The starting design, a helical minibinder of 87 residues, sat against a largely helical face of a DUF2203 domain-containing protein from Archangiaceae. Its first helix made most of the contacts, with its third helix in support. The structures described here were computed, and every outcome is a prediction drawn from a modelled interface rather than a measurement.

Target: MRYFGVDEANRVVPLLTRTFEKVRPWVSRAQELSKELEALKGQGKRDAFTETLQEQHARLLEQIRTELHPLQEMGIEVKTADGLVDFHALLGGRTVYLCWRYGETAVGHWHELDTGFAGRQRIEDPEAFTPTYLS

Starting design: SNYWIVIVIKIMEVPLKNATKDYAKKKGPSDEEAEEFYDELVERLKDASEEAADELQSIGNALAAYDGDEEYDEALEKYADFLEEHL

The two are predicted to dock like this:
Amino acid sequence: MRYFGVDEANRVVPLLTRTFEKVRPWVSRAQELSKELEALKGQGKRDAFTETLQEQHARLLEQIRTELHPLQEMGIEVKTADGLVDFHALLGGRTVYLCWRYGETAVGHWHELDTGFAGRQRIEDPEAFTPTYLS
Amino acid sequence: SNYWIVIVIKIMEVPLKNATKDYAKKKGPSDEEAEEFYDELVERLKDASEEAADELQSIGNALAAYDGDEEYDEALEKYADFLEEHL
Repeated sequence: MRYFGVDEANRVVPLLTRTFEKVRPWVSRAQELSKELEALKGQGKRDAFTETLQEQHARLLEQIRTELHPLQEMGIEVKTADGLVDFHALLGGRTVYLCWRYGETAVGHWHELDTGFAGRQRIEDPEAFTPTYLS
Repeated sequence: SNYWIVIVIKIMEVPLKNATKDYAKKKGPSDEEAEEFYDELVERLKDASEEAADELQSIGNALAAYDGDEEYDEALEKYADFLEEHL
């Protein structure tokens, strides 16, 4: 398991920002397509039109997955489609999350594993979070 | 945990909520009870595997794009089996 320090997580923020700038609109469009397909099933669907929507939907899901997968490979946890991201970190030997949300210019918050975003706290001492790799 | 499950749930929210209501109707709960059940399901699925996310994506596609009652009932049965396996 990879544990991030605050400086290390902050170096990823430009990549996270660019990633979710692309992904957020793709998710919104894919969600709209899911709604459109659902609405058509009760109205005597037109097979060619429905197939076009399904193809667009499938392409968007593939694009989203391709764009997000590198974050998983880096050991970064994407928690929501809107751009909520957690990094495993060590605070005094205890595993916690460093927390970033799309639109934030830096990783400025952390939370316990079980409290989620709602329980996040401001980072007061960035050097208290020690980067490491454990196997 | 795998990120893909949260993406699939977000994108396919409407067909999955409707399938949850249809699944619940066979057991007698109200629409409000089915929505509470859906919210609990989503929370439990957040830690699901990548394989579960792929399965749910396939099920969601079938629930959204079925042609006829038999195809819907088959997709709904797969959804019910998925729920029993992963919850």

Along the binder's first helix, Y3, W4, I7 and I11 covered a nonpolar stretch formed by the target's A30, L61, I64, L68, V78 and A81. From the third helix, E50 and D54 paired with the target's R65. Each step edited the best design so far, the template, and was compared with it.

The first step was I11H+D54S. I11 lay against the target's A30, H57 and L61, with a backbone hydrogen bond to S34, while D54 formed a salt bridge with target R65. The predicted outcome for binding was a large loss. The variant could not be placed reliably on the target. A polar ring in a nonpolar site or the missing charge pair could have been responsible.

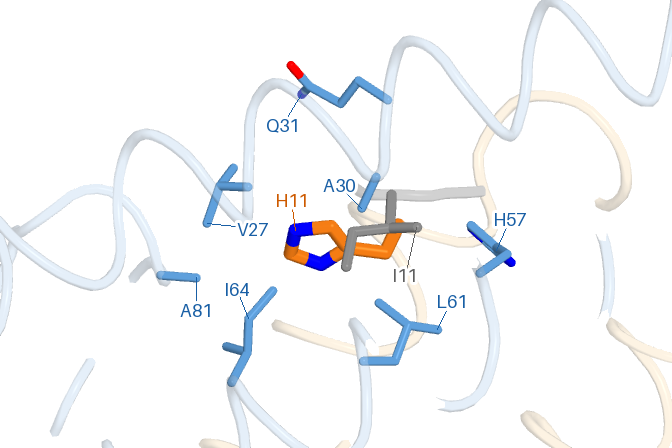
I11H, with the old side chain gray, the new one orange, and target residues including A30, H57 and L61 blue. Dashes in these pictures mark polar contacts in a single prediction; some don't hold up in repeat predictions, and the text doesn't count them.

V14E replaced a valine resting on the target's K35 and E38. The variant was predicted to bind about as well as the template. The glutamate kept only the K35 contact; perhaps a favorable neighboring charge offset an unfavorable one.

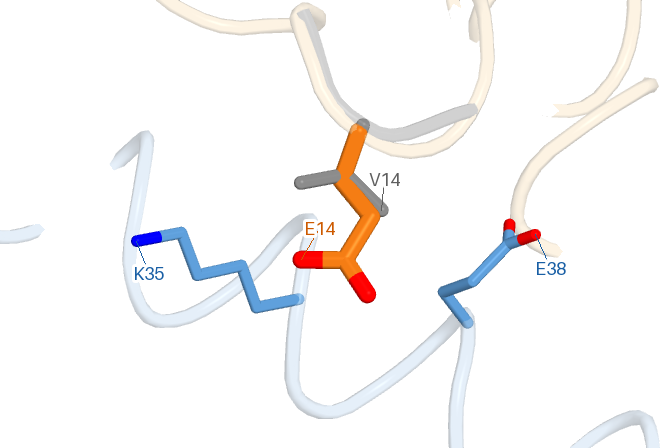
V14E beside the target's K35 and E38.

A64L enlarged a third-helix alanine that only grazed the target's L37, E38 and K41. Predicted affinity improved, and the variant became the template. The leucine settled against target S34, L37 and E38, probably filling space that alanine had left open, although the binder's A65 lost contact with target Q54.

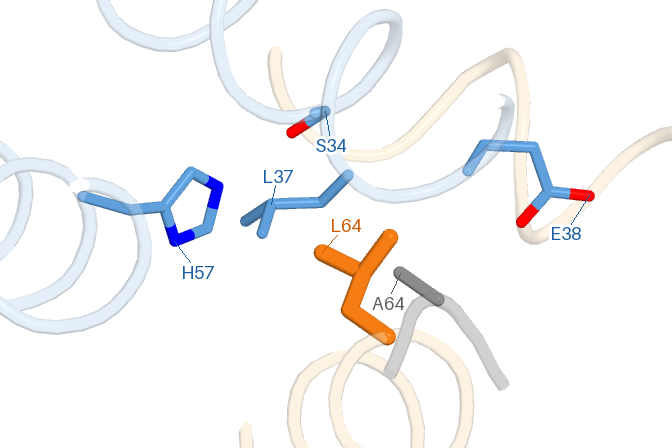
A64L with the target's S34, L37, E38 and H57.

Y66A+L83I changed a loop tyrosine lying on the target's K41 and a fourth-helix leucine with no lasting target contact. The result was an improvement in modelled binding, and both edits were carried forward. A66 merely brushed K41, and I83 stayed off the interface, so the contacts neither explained the gain nor assigned it to one edit.

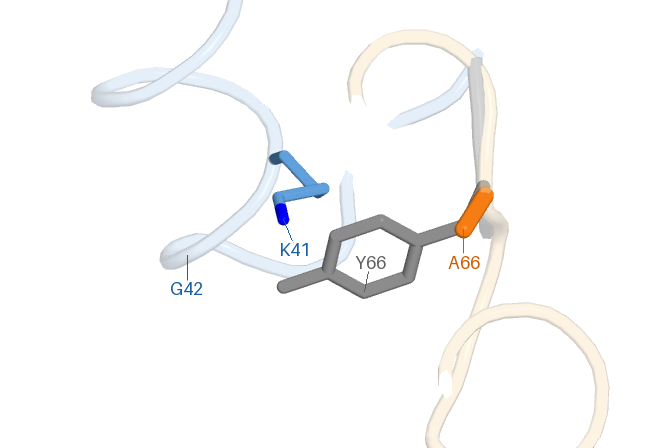
Y66A near the target's K41 and G42.

Q57E put a charge where a third-helix glutamine leaned on the target's L61. This made an equally effective binder in the prediction and was not kept. E57 still touched L61 and added a salt bridge to target R65, while the binder's Y3 gained a hydrogen bond to target H69. With two acidic partners already, R65 may have had little use for another.

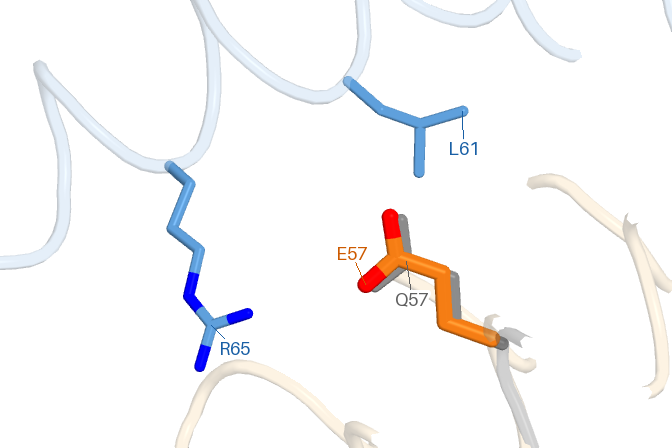
Q57E with the target's L61 and R65.

In K10F+L64R, the old lysine touched the target's Q31 and A81, and the leucine its S34, L37 and E38. Computed affinity fell below the template's. F10 kept the lysine's contacts and reached target V27, while R64 hydrogen-bonded to target S34 and H57. The added contacts did not account for the loss, though partly burying an arginine may have cost more than its bonds returned.

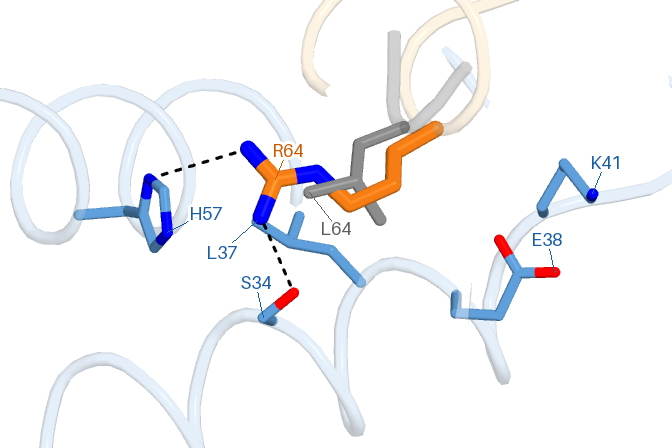
L64R among the target's S34, L37, E38 and H57.

I11K+D54A replaced the isoleucine seated on the target's A30 and L61 and the aspartate paired with its R65. The effect on predicted binding was a severe loss. No dependable bound arrangement emerged. Lysine would have brought a charge into nonpolar surroundings just as alanine removed a salt bridge, and either could have mattered.

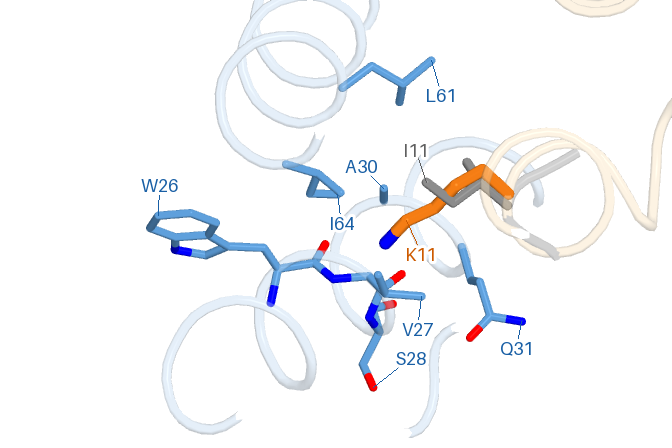
I11K laid onto the template's pose, near the target's V27, A30, L61 and I64.

K10Y+Y72F changed the lysine on the target's Q31 and A81, along with a fourth-helix tyrosine that by then rested on target K41. The variant was expected to bind much like the template, which stayed in place. Y10 added target V27, and F72 kept K41. The hydrogen bond to Q31 survived, presumably because it came from the binder's backbone.

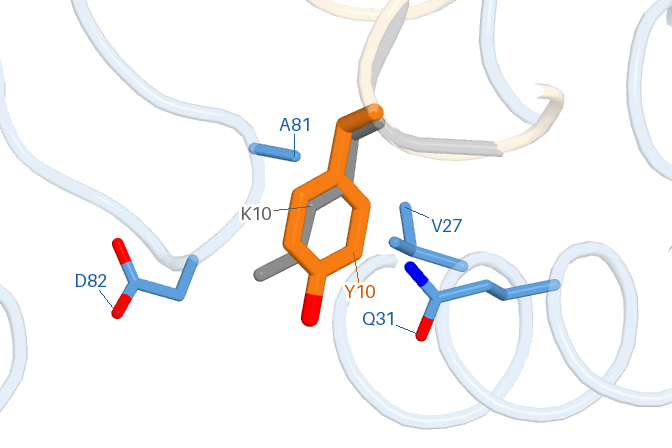
K10Y with the target's V27, Q31, A81 and D82.

I11Y+L64Y put tyrosines in place of the isoleucine on the target's A30 and L61 and the leucine on its S34, L37 and E38. Modelled affinity dropped sharply. There was no trustworthy complex to inspect. Crowding at binder position 11 seemed plausible, but the second ring could have contributed.

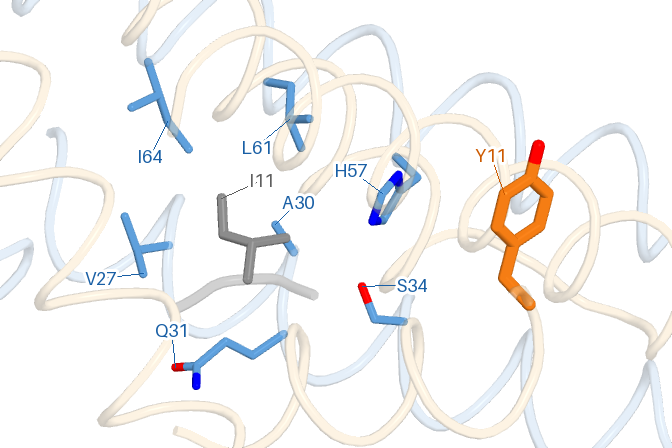
I11Y superimposed on the template's pose, with the target's A30, S34, H57 and L61.

V6F enlarged a valine lying across K79 and T80 on a target strand. The outcome for predicted binding was essentially no change, and valine stayed. The phenylalanine touched only K79, suggesting that this edge offered no pocket for the extra bulk.

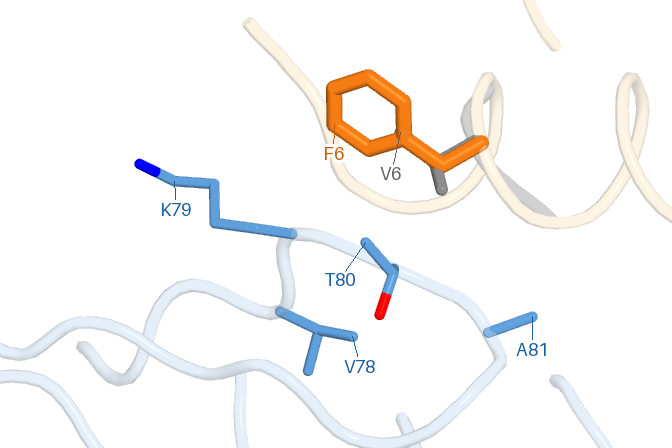
V6F beside the target's V78, K79, T80 and A81.

I11L exchanged the isoleucine on the target's A30 and L61 for its isomer. The variant was a weaker predicted binder than the template. Leucine kept those contacts and added target V27, but the binder's V6 came away from target T80. Since size and hydrophobicity hardly changed, the site appeared sensitive to where the side chain branched.

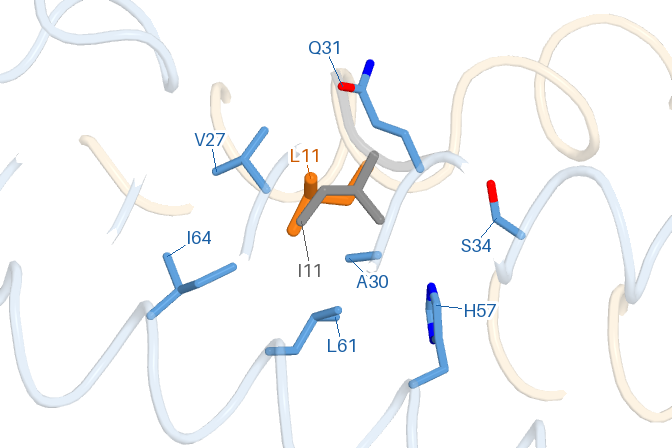
I11L among the target's V27, A30, S34 and L61.

Y3F removed the hydroxyl from a ring nestled against the target's L68, Q72 and V78. Computed affinity was retained, with no change of template. The phenylalanine held those neighbors and also touched target R65 and H69, so the ring probably mattered more than its hydroxyl.

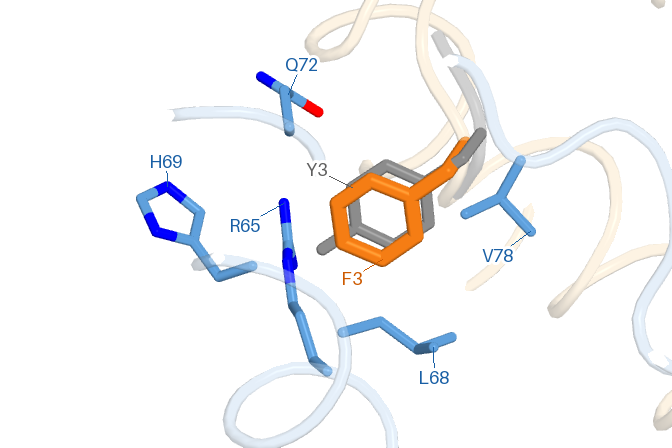
Y3F with the target's R65, L68, H69, Q72 and V78.

P29L altered a loop proline that made no consistent contact with the target. The predicted outcome was better binding, and this variant became the template. The leucine likewise stayed clear of the interface. Elsewhere, binder P15 met target S34, and the backbone of binder A65 hydrogen-bonded to target R46. Both contacts had also appeared with K10Y+Y72F without benefit, so an indirect effect on the binder's fold was only a guess.

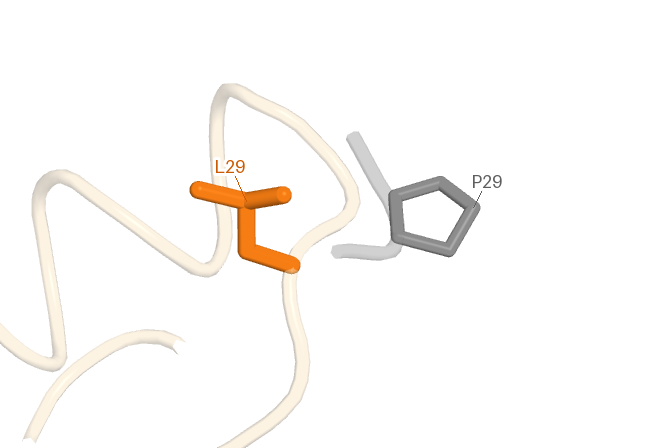
P29L, with no target residue near enough to be drawn.

N18H+L64T changed an asparagine hydrogen-bonded to the target's E38 and the leucine covering its S34, L37 and E38. As modelled, the variant was about as effective a binder as the template, and neither edit was kept. H18 preserved the hydrogen bond and also lay against E38, whereas T64 touched only L37. Binder Y3 and V14 lost some packing too, so gains and losses may have cancelled.

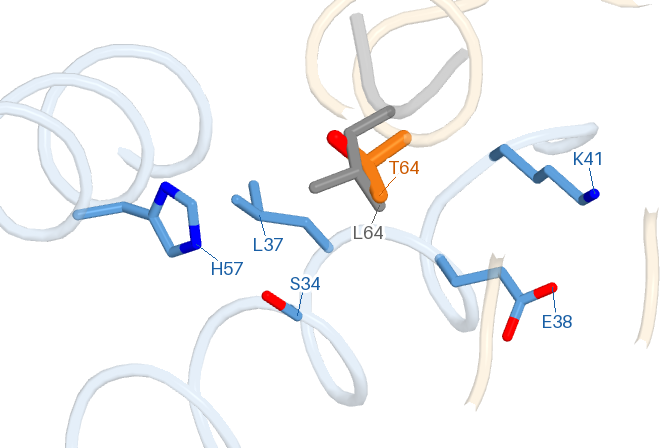
L64T near the target's S34, L37 and E38.

W4D+D54W replaced a tryptophan spread over the target's L61, I64 and R65 and the aspartate bridged to that arginine. Predicted affinity diminished. D4 formed its own salt bridge with R65, but W54 scarcely reached it, and the bridge from binder E50 disappeared. The new charge pair apparently could not make up for the lost nonpolar cover and the original pairings.

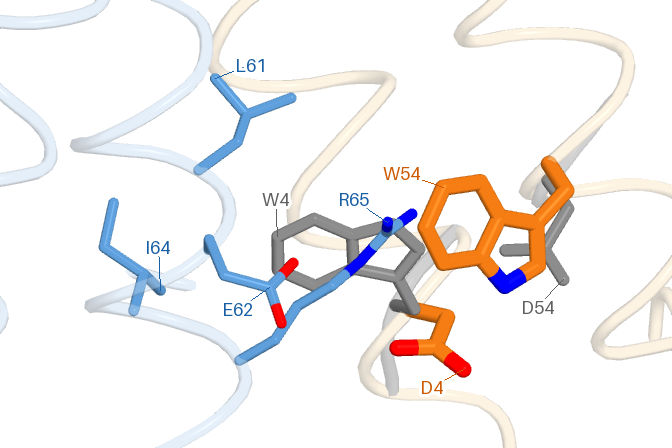
W4D+D54W with the target's L61, E62, I64 and R65.

I11K+L64T edited the isoleucine against the target's A30 and L61 together with the leucine against its S34, L37 and E38. The consequence for computed binding was a large loss. The variant found no convincing position on the target. Because L64T had been tolerated alongside N18H, a lysine forced into the nonpolar site was the likelier cause.

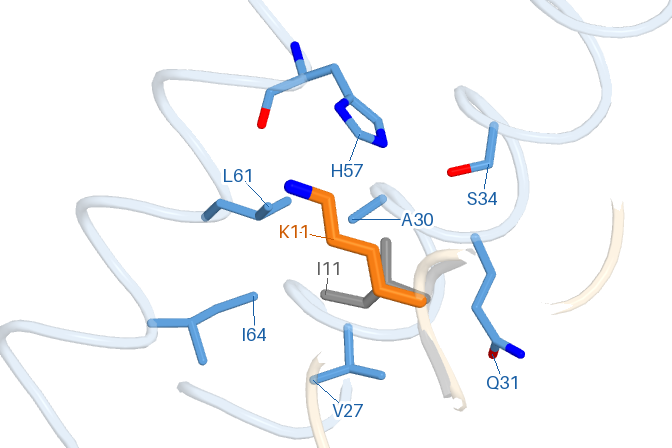
I11K overlaid on the template's pose, among the target's A30, H57, L61 and I64.

L64H changed only the leucine that rested on the target's S34, L37 and E38. The variant was predicted to bind about equally well, and leucine stayed. Histidine hydrogen-bonded to S34 and lay against L37 and target H57, plausibly trading some nonpolar contact for a polar one.

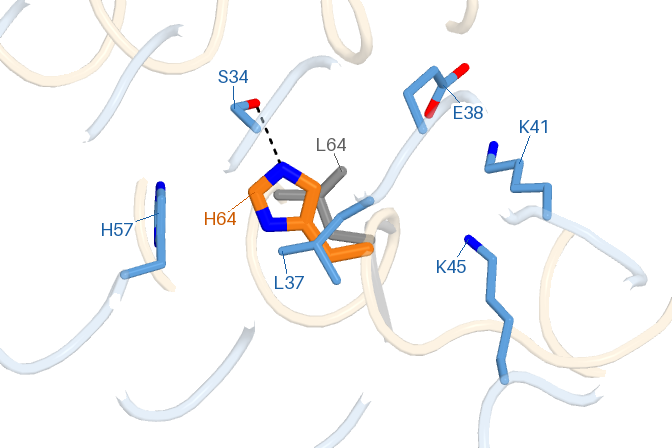
L64H with the target's S34, L37, E38 and H57.

N2S shortened an asparagine near the binder's N terminus that hydrogen-bonded to the target's Q72. Expected affinity held level, and the template was unchanged. Serine hardly reached Q72, which suggested that this peripheral bond was worth little.

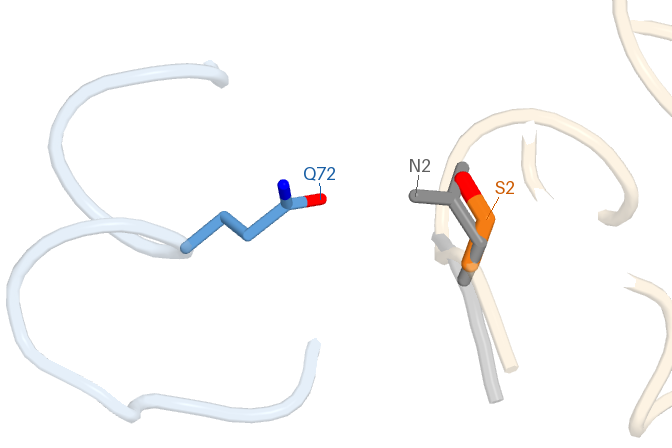
N2S beside the target's Q72.

The best design overall was the template carrying P29L+A64L+Y66A+L83I. It was predicted to bind far better than the start, with a confidently modelled interface.

Final design: SNYWIVIVIKIMEVPLKNATKDYAKKKGLSDEEAEEFYDELVERLKDASEEAADELQSIGNALLAADGDEEYDEALEKYADFIEEHL

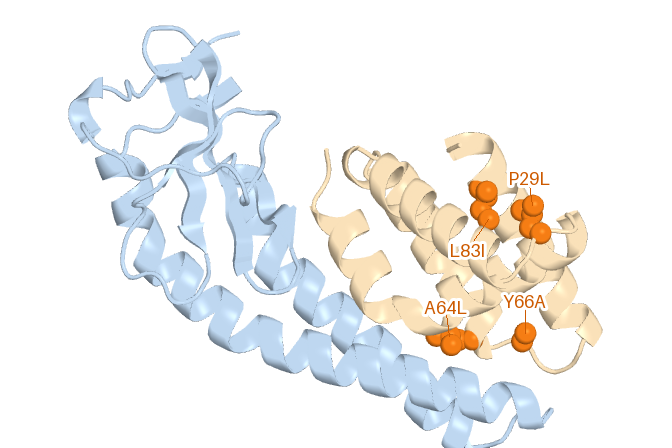
The whole final complex, with the target pale blue, the binder pale orange, and side chains that differ from the start as orange spheres.

For this target, the predictions favored a binder whose first helix laid Y3, W4, I7 and I11 along the nonpolar stretch. Position 11 looked the most demanding and preferred isoleucine: even leucine weakened modelled binding, and every variant with histidine, lysine or tyrosine there fared far worse, though each carried a second edit. Position 3 accepted either tyrosine or phenylalanine. Around the target's R65, tryptophan at binder position 4 with acids at 50 and 54 was favored over swapping the residues at 4 and 54, and a further acid at 57 added nothing evident.

At binder position 64, the predictions favored a side chain that reached the target's L37. Leucine beat alanine, histidine matched leucine, and threonine was tolerated in a pair, while arginine and tyrosine appeared only in paired edits that lost ground. Positions 2, 6 and 14 were indifferent to the replacements tried. Leucine at 29 and the combination of A66 with I83 were also favored, for reasons the contacts left unclear. Above all, the predictions argued against putting charge or a bulky ring beside the target's A30 and L61, and against assuming that extra contacts meant tighter binding.